The binder, a nanobody, covered a mostly helical surface of an OmpA family protein from Myxococcia. Aromatic and small nonpolar side chains formed its centre, with charged residues around them. Every structure and binding outcome here came from prediction rather than measurement.

Target sequence: MNRVIRLGVLMLSFMAMNAACAAQGGPDEPEAPGSKNVYFDSAKYEPRGGEDYFELGRVAELMQHDESLHVLVVGHTDSVGSVESNRELAFKRASEIERILNDAVPAARPRTKVAFHGEERPTETNSTKEGRAKNRRVELYFYYLNEGEDEQAKLQSEFNGKLEFRANASASFGG

Starting nanobody, numbered sequentially rather than by an antibody scheme: DVQLQASGGGSVQAGGSLRLSCVASQNISSLSAVGWYRQVPGSQRERVALIFSSIIDYAGSVEGRFTISRDNAKNSIYLQMNNLKPEDSAVYYCRAVNFNDYWGQGTQVTVSS

Backbone model:
């Protein structure tokens, strides 16, 4: 089981990272979760729940059984509100998902990285209620680090350098 | 690989209680998420309750009346159903997830007026 999961996750990470340099969701992957989305109600940073928790369960299993697997947790909002308040909300959403995963898999804590785009990376139109609901999300991306690789530089390169990380949030939000 | 065997269904009058059990063929402590779904003929399965780590989540229609729990020592997942209503009548399926998605065979719950 562990060997199969590592191979499946490795293949998925390569395809997702190569295809999704622009911080949007990657292509579909055949056997392991590709990028995953967790959704939120307006102004909320707690997940809506339901099926998303079973998908987070699969993520937890992958990270539990593959000690080399890293996850980037990226927060997003719709366009309602100010850019600054949406940057803060996106950070809170990603941080809540990080907390949930680290509760489930404490060993994943050093392999979990929080970043955010706020409202700057919609996947749907913000002109409709339905499109806004799909933009209120956290995306989870999986990757491996090569020996000696600078993690932040790798992720900035693969997301066109527009990703804001937890360190940026500490300077802005005091957190 | 993992087989789930659901039991504990039956017929009960409205206001009554039932306790559903789901026994796994293997150690469930390695399963990150477990839950119960229900289905009436002609409809899609609906989530009733789940456990993921320390998170317990209920469908709004059962919150306050149903309680999900797990007993890792017995490889079992439970659904205590109190104050049952006719609209709770359905086949109840347990679900468990690791890398794969496992479903029990279902157990019928029938609530009469």
């Amino acid at each position: 089981m562990n060997r199969v999961i590592r191979l499946g996750v490795l293949m998925l990470s390569f395809m997702a990272m190569n295809a999704a340099c622009a911080a949007q969701g990657g292509p579909d992957e055949p056997e392991a979760p590709g990028s995953k989305n967790v959704y939120f109600d307006s102004a909320k940073y707690e997940p809506r729940g339901g099926e998303d928790y079973f998908e987070l369960g699969r993520v937890a299993e992958l990270m539990q059984h593959d000690e080399s697997l890293h996850v980037l947790v990226v927060g997003h909002t719709d366009s309602v509100g100010s850019v600054e308040s949406n940057r803060e909300l996106a950070f809170k959403r990603a941080s809540e998902i990080e907390r949930i995963l680290n509760d489930a898999v404490p060993a994943a804590r050093p392999r979990t990285k929080v970043a955010f785009h706020g409202e700057e990376r919609p996947t749907e139109t913000n002109s409709t209620k339905e499109g806004r609901a799909k933009n209120r999300r956290v995306e989870l991306y999986f990757y491996y680090l090569n020996e000696g690789e600078d993690e932040q530089a790798k992720l900035q390169s693969e997301f066109n350098g527009k990703l804001e990380f937890r360190a940026n949030a500490s300077a802005s939000f005091g957190g | 690989d993992v087989q789930l065997q659901a039991s504990g269904g039956g017929s009960v009058q409205a206001g009554g209680s039932l306790r559903l059990s789901c026994v796994a063929s293997q150690n469930i402590s390695s399963l990150s998420a477990v839950g119960w779904y229900r289905q009436v003929p002609g409809s899609q399965r609906e989530r009733v309750a789940l456990i993921f780590s320390s998170i317990i989540d209920y469908a709004g229609s059962v919150e306050g009346r149903f309680t999900i729990s797990r007993d890792n020592a017995k490889n079992s997942i439970y659904l205590q159903m109190n104050n049952l209503k006719p609209e709770d009548s359905a086949v109840y399926y347990c679900r468990a997830v690791n890398f794969n998605d496992y479903w029990g065979q279902g157990t019928q719950v029938t609530v009469s007026s």

Initially, binder Ala33, Tyr37, Leu50, Arg95 and Val97 surrounded target Phe54, while binder Phe52 lay between target Tyr53 and Ala104. Binder Tyr37 hydrogen-bonded to target Glu51, and Arg95 formed a salt bridge with it.

## Candidate 1: positions 53 and 97

Ser53 to Asn and Val97 to Asn in the binder were expected to raise affinity. Asn53, in CDR2, still touched target Ala104, and Asn97, in CDR3, still lay against target Phe54 and Arg58. These unchanged contacts did not explain the gain. Both mutations entered the working design.

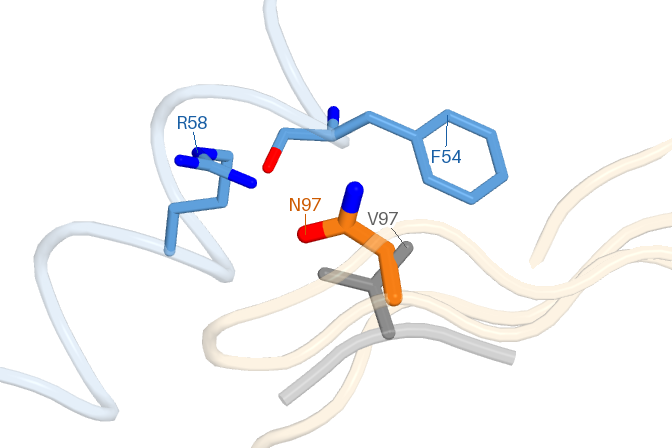
Val97 to Asn beside target Phe54 and Arg58, with the old side chain gray, the new one orange and target residues blue. These views use one predicted model apiece and draw its polar contacts as dashes; the text goes by what most predictions agree on, which may be fewer bonds.

## Candidate 2: positions 32 and 98

Ser32 to Tyr with Asn98 to Asp was predicted to make the binder more potent. CDR1 traded the serine's hydrogen bond to target Glu61 for a ring spread over target Ala60, Glu61, Ala104 and Val105, while binder Leu31 lost its contacts. Asp98 in CDR3 brought a like charge near Glu61, which broader packing may have outweighed. Both mutations were kept.

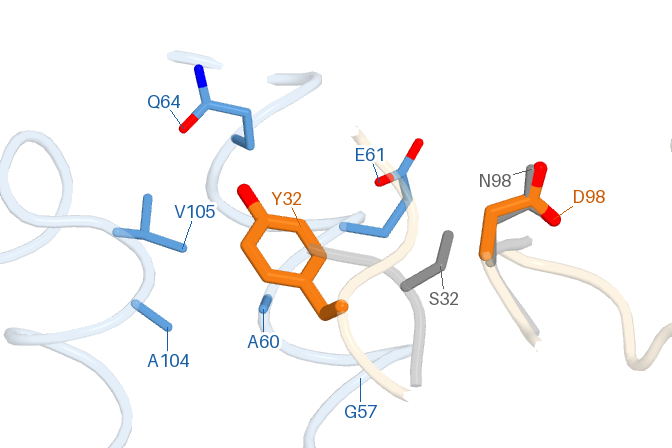
Ser32 to Tyr and Asn98 to Asp near target Ala60, Glu61, Ala104 and Val105.

## Candidate 3: positions 52 and 99

With Phe52 to Trp and Phe99 to Leu installed, the binder was modelled as far inferior. Trp52 retained the phenylalanine's partners, and Leu99 in CDR3 still touched target Leu62. However, binder Tyr32 lost target Val105 and binder Ile55 lost target Ile100, perhaps because the larger ring displaced its neighbours. The working design stood.

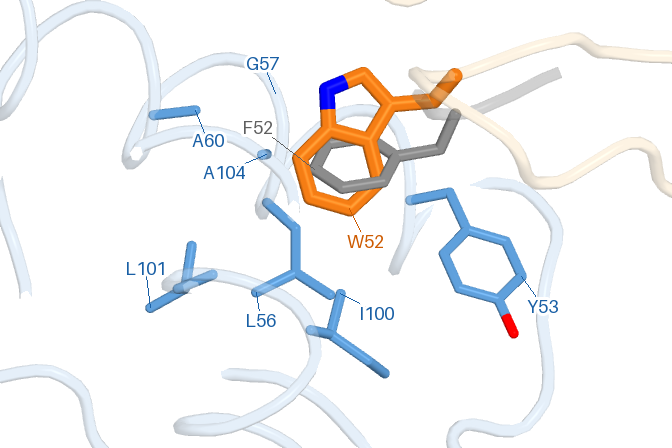
Phe52 to Trp among target Tyr53, Leu56, Gly57, Ile100 and Ala104.

## Candidate 4: positions 53 and 95

When the binder took on Asn53 to Tyr and Arg95 to Trp, the computed result was a large loss of binding. No reliable complex emerged. Tryptophan could not replace the arginine's salt bridge to target Glu51, and tyrosine may have crowded target Ala104. Neither was retained.

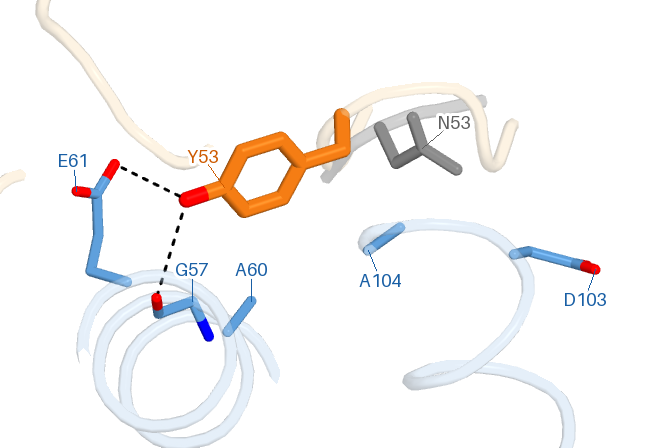
Asn53 to Tyr near target Asp103 and Ala104.

## Candidate 5: positions 96 and 99

Under Ala96 to Arg and Phe99 to Tyr, interaction was predicted to be strongly disfavoured. Arg96, like the alanine, only grazed target Phe54, while Tyr99 left target Leu62 for Pro30. Binder Asn97, whose backbone hydrogen bond had been to target Phe54, now bonded to Gly57, and binder Asp98 left target Glu61. CDR3 had apparently been reseated, and the pair was dropped.

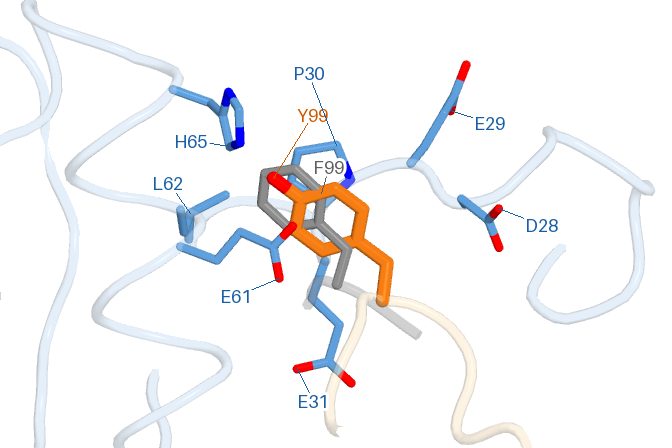
Phe99 to Tyr near target Pro30 and Leu62, with the old binder laid onto the new pose.

## Candidate 6: positions 53 and 99

Asn53 to Lys and Phe99 to Trp were expected to lower affinity. Lys53 stayed against target Ala104, but Trp99 exchanged target Leu62 for Arg58. Binder Asp57 also lost its hydrogen bond to the target Gly50 backbone and its contact with target Tyr53. Either loss could have mattered, and the working design was unchanged.

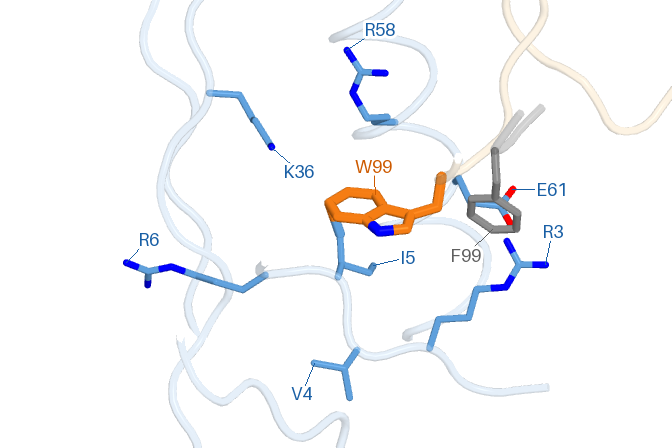
Phe99 to Trp near target Arg58 and Glu61.

## Candidate 7: positions 50 and 97

Leu50 to Gly with Asn97 to Arg rendered the binder much less potent in prediction. Glycine gave up the leucine's packing on target Gly50, Tyr53 and Phe54. Arg97 gained a salt bridge to target Glu55, but lost the backbone hydrogen bond and approached the like-charged target Arg58, whose salt bridge with binder Asp101 disappeared. The new pairing apparently could not repay these costs, and the candidate was discarded.

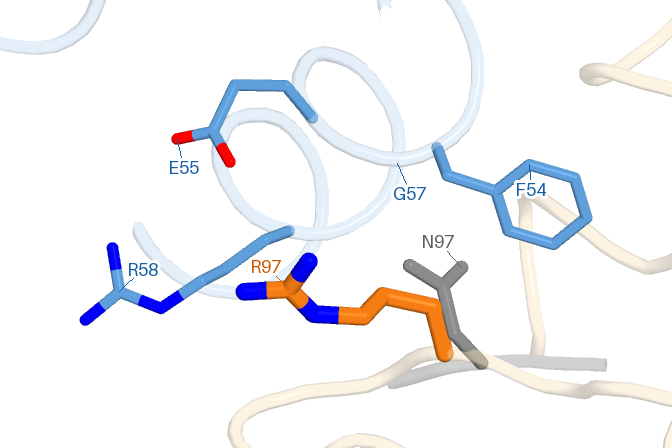
Asn97 to Arg beside target Phe54, Glu55 and Arg58.

## Candidate 8: positions 97 and 98

With Asn97 to Val and Asp98 to Asn, both reversions, the modelled binder proved far inferior. Asn98 relieved the repulsion with target Glu61, but Val97 lost the hydrogen bond to the target Phe54 backbone, and binder Asp57 left target Tyr53. The hydrogen bond may have counted for more than the repulsion. Asn97 and Asp98 stayed.

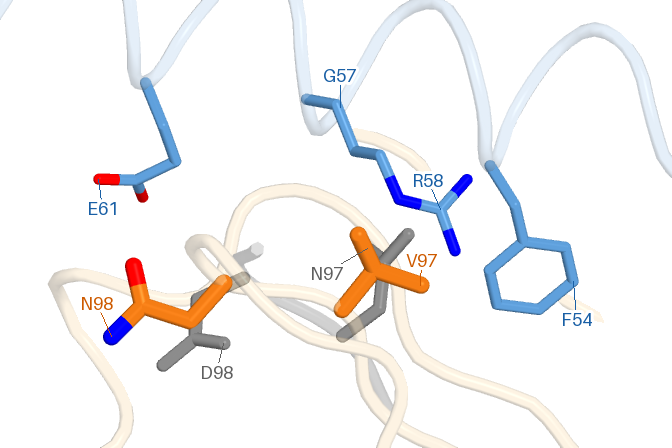
Asn97 to Val and Asp98 to Asn near target Phe54, Arg58 and Glu61.

## Candidate 9: positions 50 and 99

On taking Leu50 to Val and Phe99 to Tyr, the binder showed a computed improvement in binding. The shorter Val50 touched only target Phe54, and binder Asp57 gained target Gly49. Tyr99 kept target Leu62 and added Arg58 and Glu61, a mixed surface suited to a ring with a polar tip. Its different placement in candidate 5 suggested a dependence on its neighbours. Both mutations joined the working design.

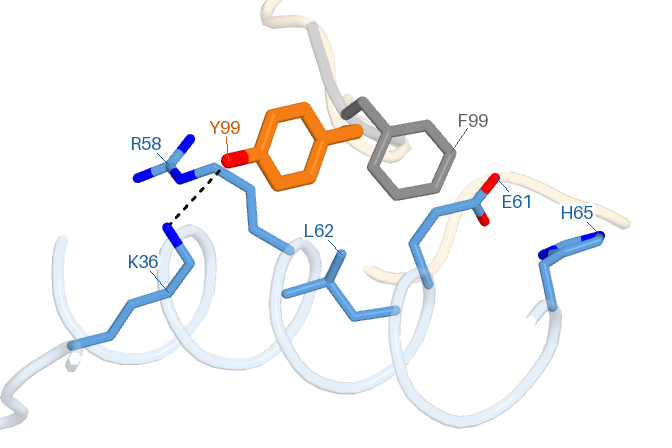
Phe99 to Tyr against target Arg58, Glu61 and Leu62.

## Candidate 10: positions 32 and 98

Under Tyr32 to Thr and Asp98 to Arg, predicted interaction was disfavoured. Arg98 turned repulsion with target Glu61 into a salt bridge, but Thr32 only brushed that residue, abandoning target Gly57, Ala60 and Val105. The pose shifted: binder Leu31 moved in, binder Arg47 left target Gly50, and binder Asn97 lost its backbone hydrogen bond. Matching charges seemed a poor exchange for packing, and neither mutation was kept.

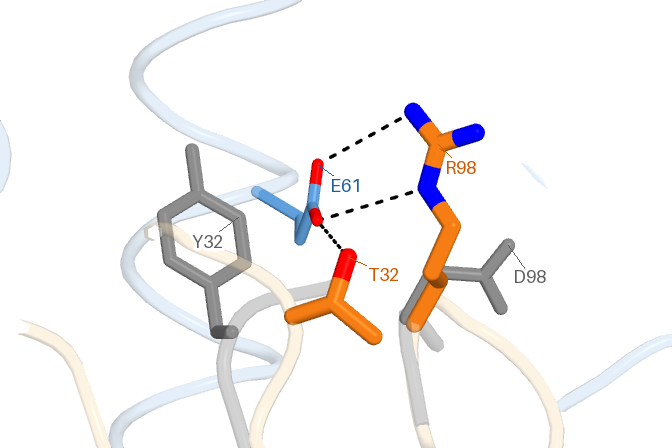
Tyr32 to Thr and Asp98 to Arg near target Glu61, with the old binder laid onto the new pose.

## Candidate 11: positions 52 and 95

Phe52 to His and Arg95 to Tyr were expected to lower affinity sharply. The binder could not be placed with confidence. Histidine was probably too polar for the patch around target Leu56 and Ile100, and tyrosine offered no charge to target Glu51. The working design stood.

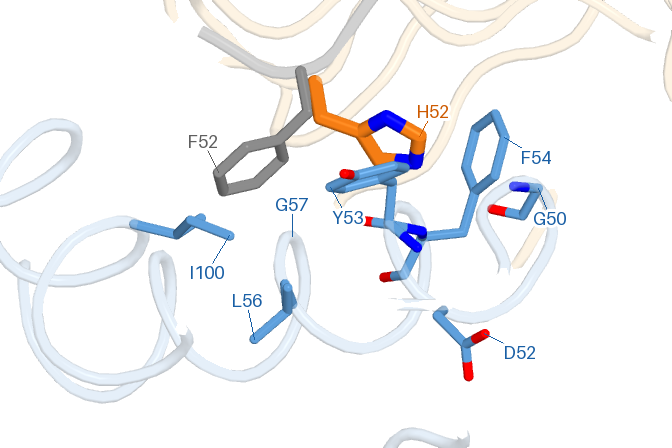
Phe52 to His near target Tyr53, Leu56 and Ile100, with the variant laid onto the earlier design's pose.

## Candidate 12: positions 32 and 33

Tyr32 to Arg with Ala33 to Leu was predicted to leave the binder far less potent. No dependable pose was found. Arginine removed the ring lying over target Ala60 and Val105, while leucine may have overfilled the alanine's space against target Phe54. Both were dropped.

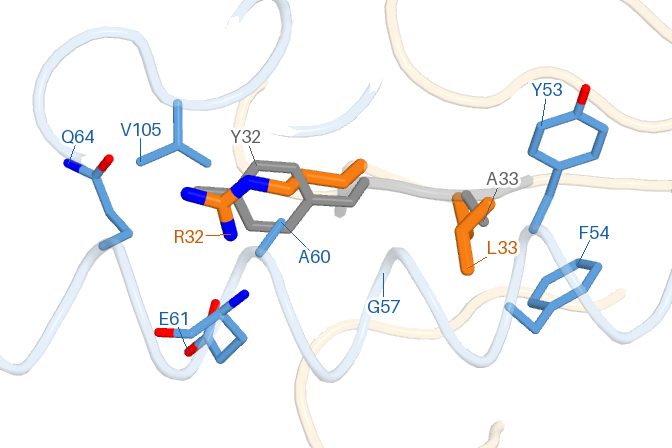
Tyr32 to Arg and Ala33 to Leu near target Phe54, Ala60 and Val105, with the variant laid onto the earlier design's pose.

## Candidate 13: positions 53 and 97

With Asn53 to Lys and Asn97 to Trp installed, the modelled binder was far inferior. Its placement was uncertain. Lys53 had fitted beside target Ala104 in candidate 6, so suspicion fell more on the bulky indole replacing the amide at target Phe54. Both asparagines remained.

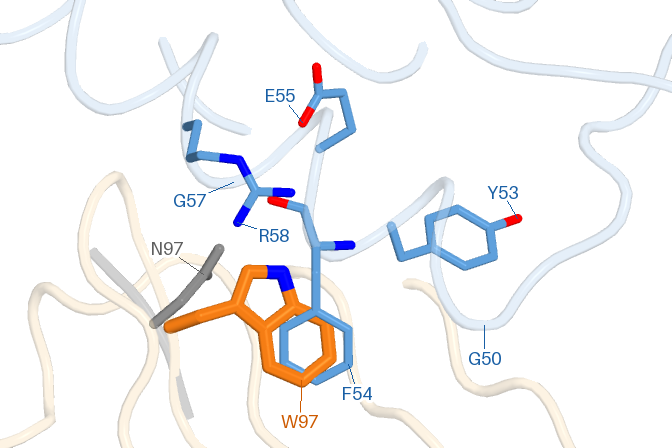
Asn97 to Trp near target Phe54 and Arg58, with the variant laid onto the earlier design's pose.

## Candidate 14: positions 33 and 95

Ala33 to Tyr and Arg95 to Gly brought a large computed loss of binding. No trustworthy complex formed. Glycine removed the salt bridge to target Glu51 and the arginine's packing on target Phe54, which tyrosine may also have crowded. Neither was adopted.

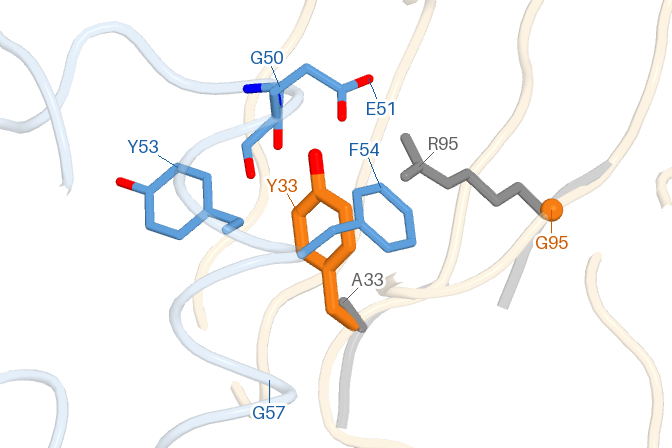
Ala33 to Tyr and Arg95 to Gly near target Glu51 and Phe54, with the variant laid onto the earlier design's pose.

## Candidate 15: positions 50 and 97

Under Val50 to Trp and Asn97 to Met, interaction was predicted to be strongly disfavoured. The pose was unresolved. Both side chains grew beside target Phe54, possibly obstructing it, and methionine lacked the asparagine's hydrogen-bonding amide. The working design was retained.

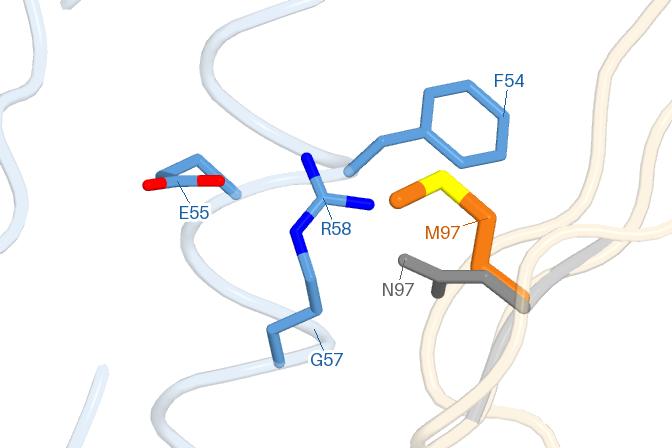
Asn97 to Met near target Phe54 and Arg58, with the variant laid onto the earlier design's pose.

## The resulting design

Candidate 9 was the best overall, carrying Tyr32, Val50, Asn53, Asn97, Asp98 and Tyr99. Its interface was confidently modelled, and its predicted binding far exceeded that of the start.

Final sequence: DVQLQASGGGSVQAGGSLRLSCVASQNISSLYAVGWYRQVPGSQRERVAVIFNSIIDYAGSVEGRFTISRDNAKNSIYLQMNNLKPEDSAVYYCRANDYNDYWGQGTQVTVSS

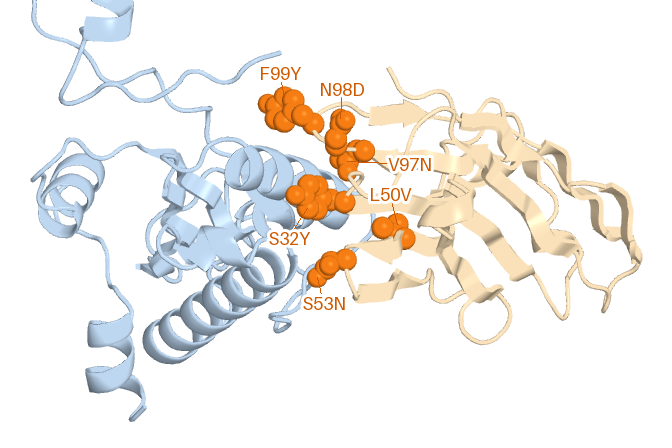
The final complex, with the target pale blue, the binder pale orange and side chains differing from the start as orange spheres.

## What the target wanted

Because mutations came in pairs, individual preferences remained inferences. The predictions favoured compact binder side chains around target Phe54: Ala33, Val50 and an Asn97 that hydrogen-bonded to its backbone. Binder Arg95 and Tyr37 held target Glu51, and every candidate lacking that arginine lost a reliable pose.

Binder rings covered the rest: Phe52 on target Tyr53, Leu56 and Ile100, Tyr32 over target Ala60 and Val105, and Tyr99 across target Arg58, Glu61 and Leu62. Small, polar Asn53 sat beside target Ala104, and binder Asp98 was tolerated despite its like-charged neighbour.

The predictions argued against bulk at binder positions 33, 50 and 97, emptying position 50, replacing Phe52, and buying new salt bridges at the expense of close packing.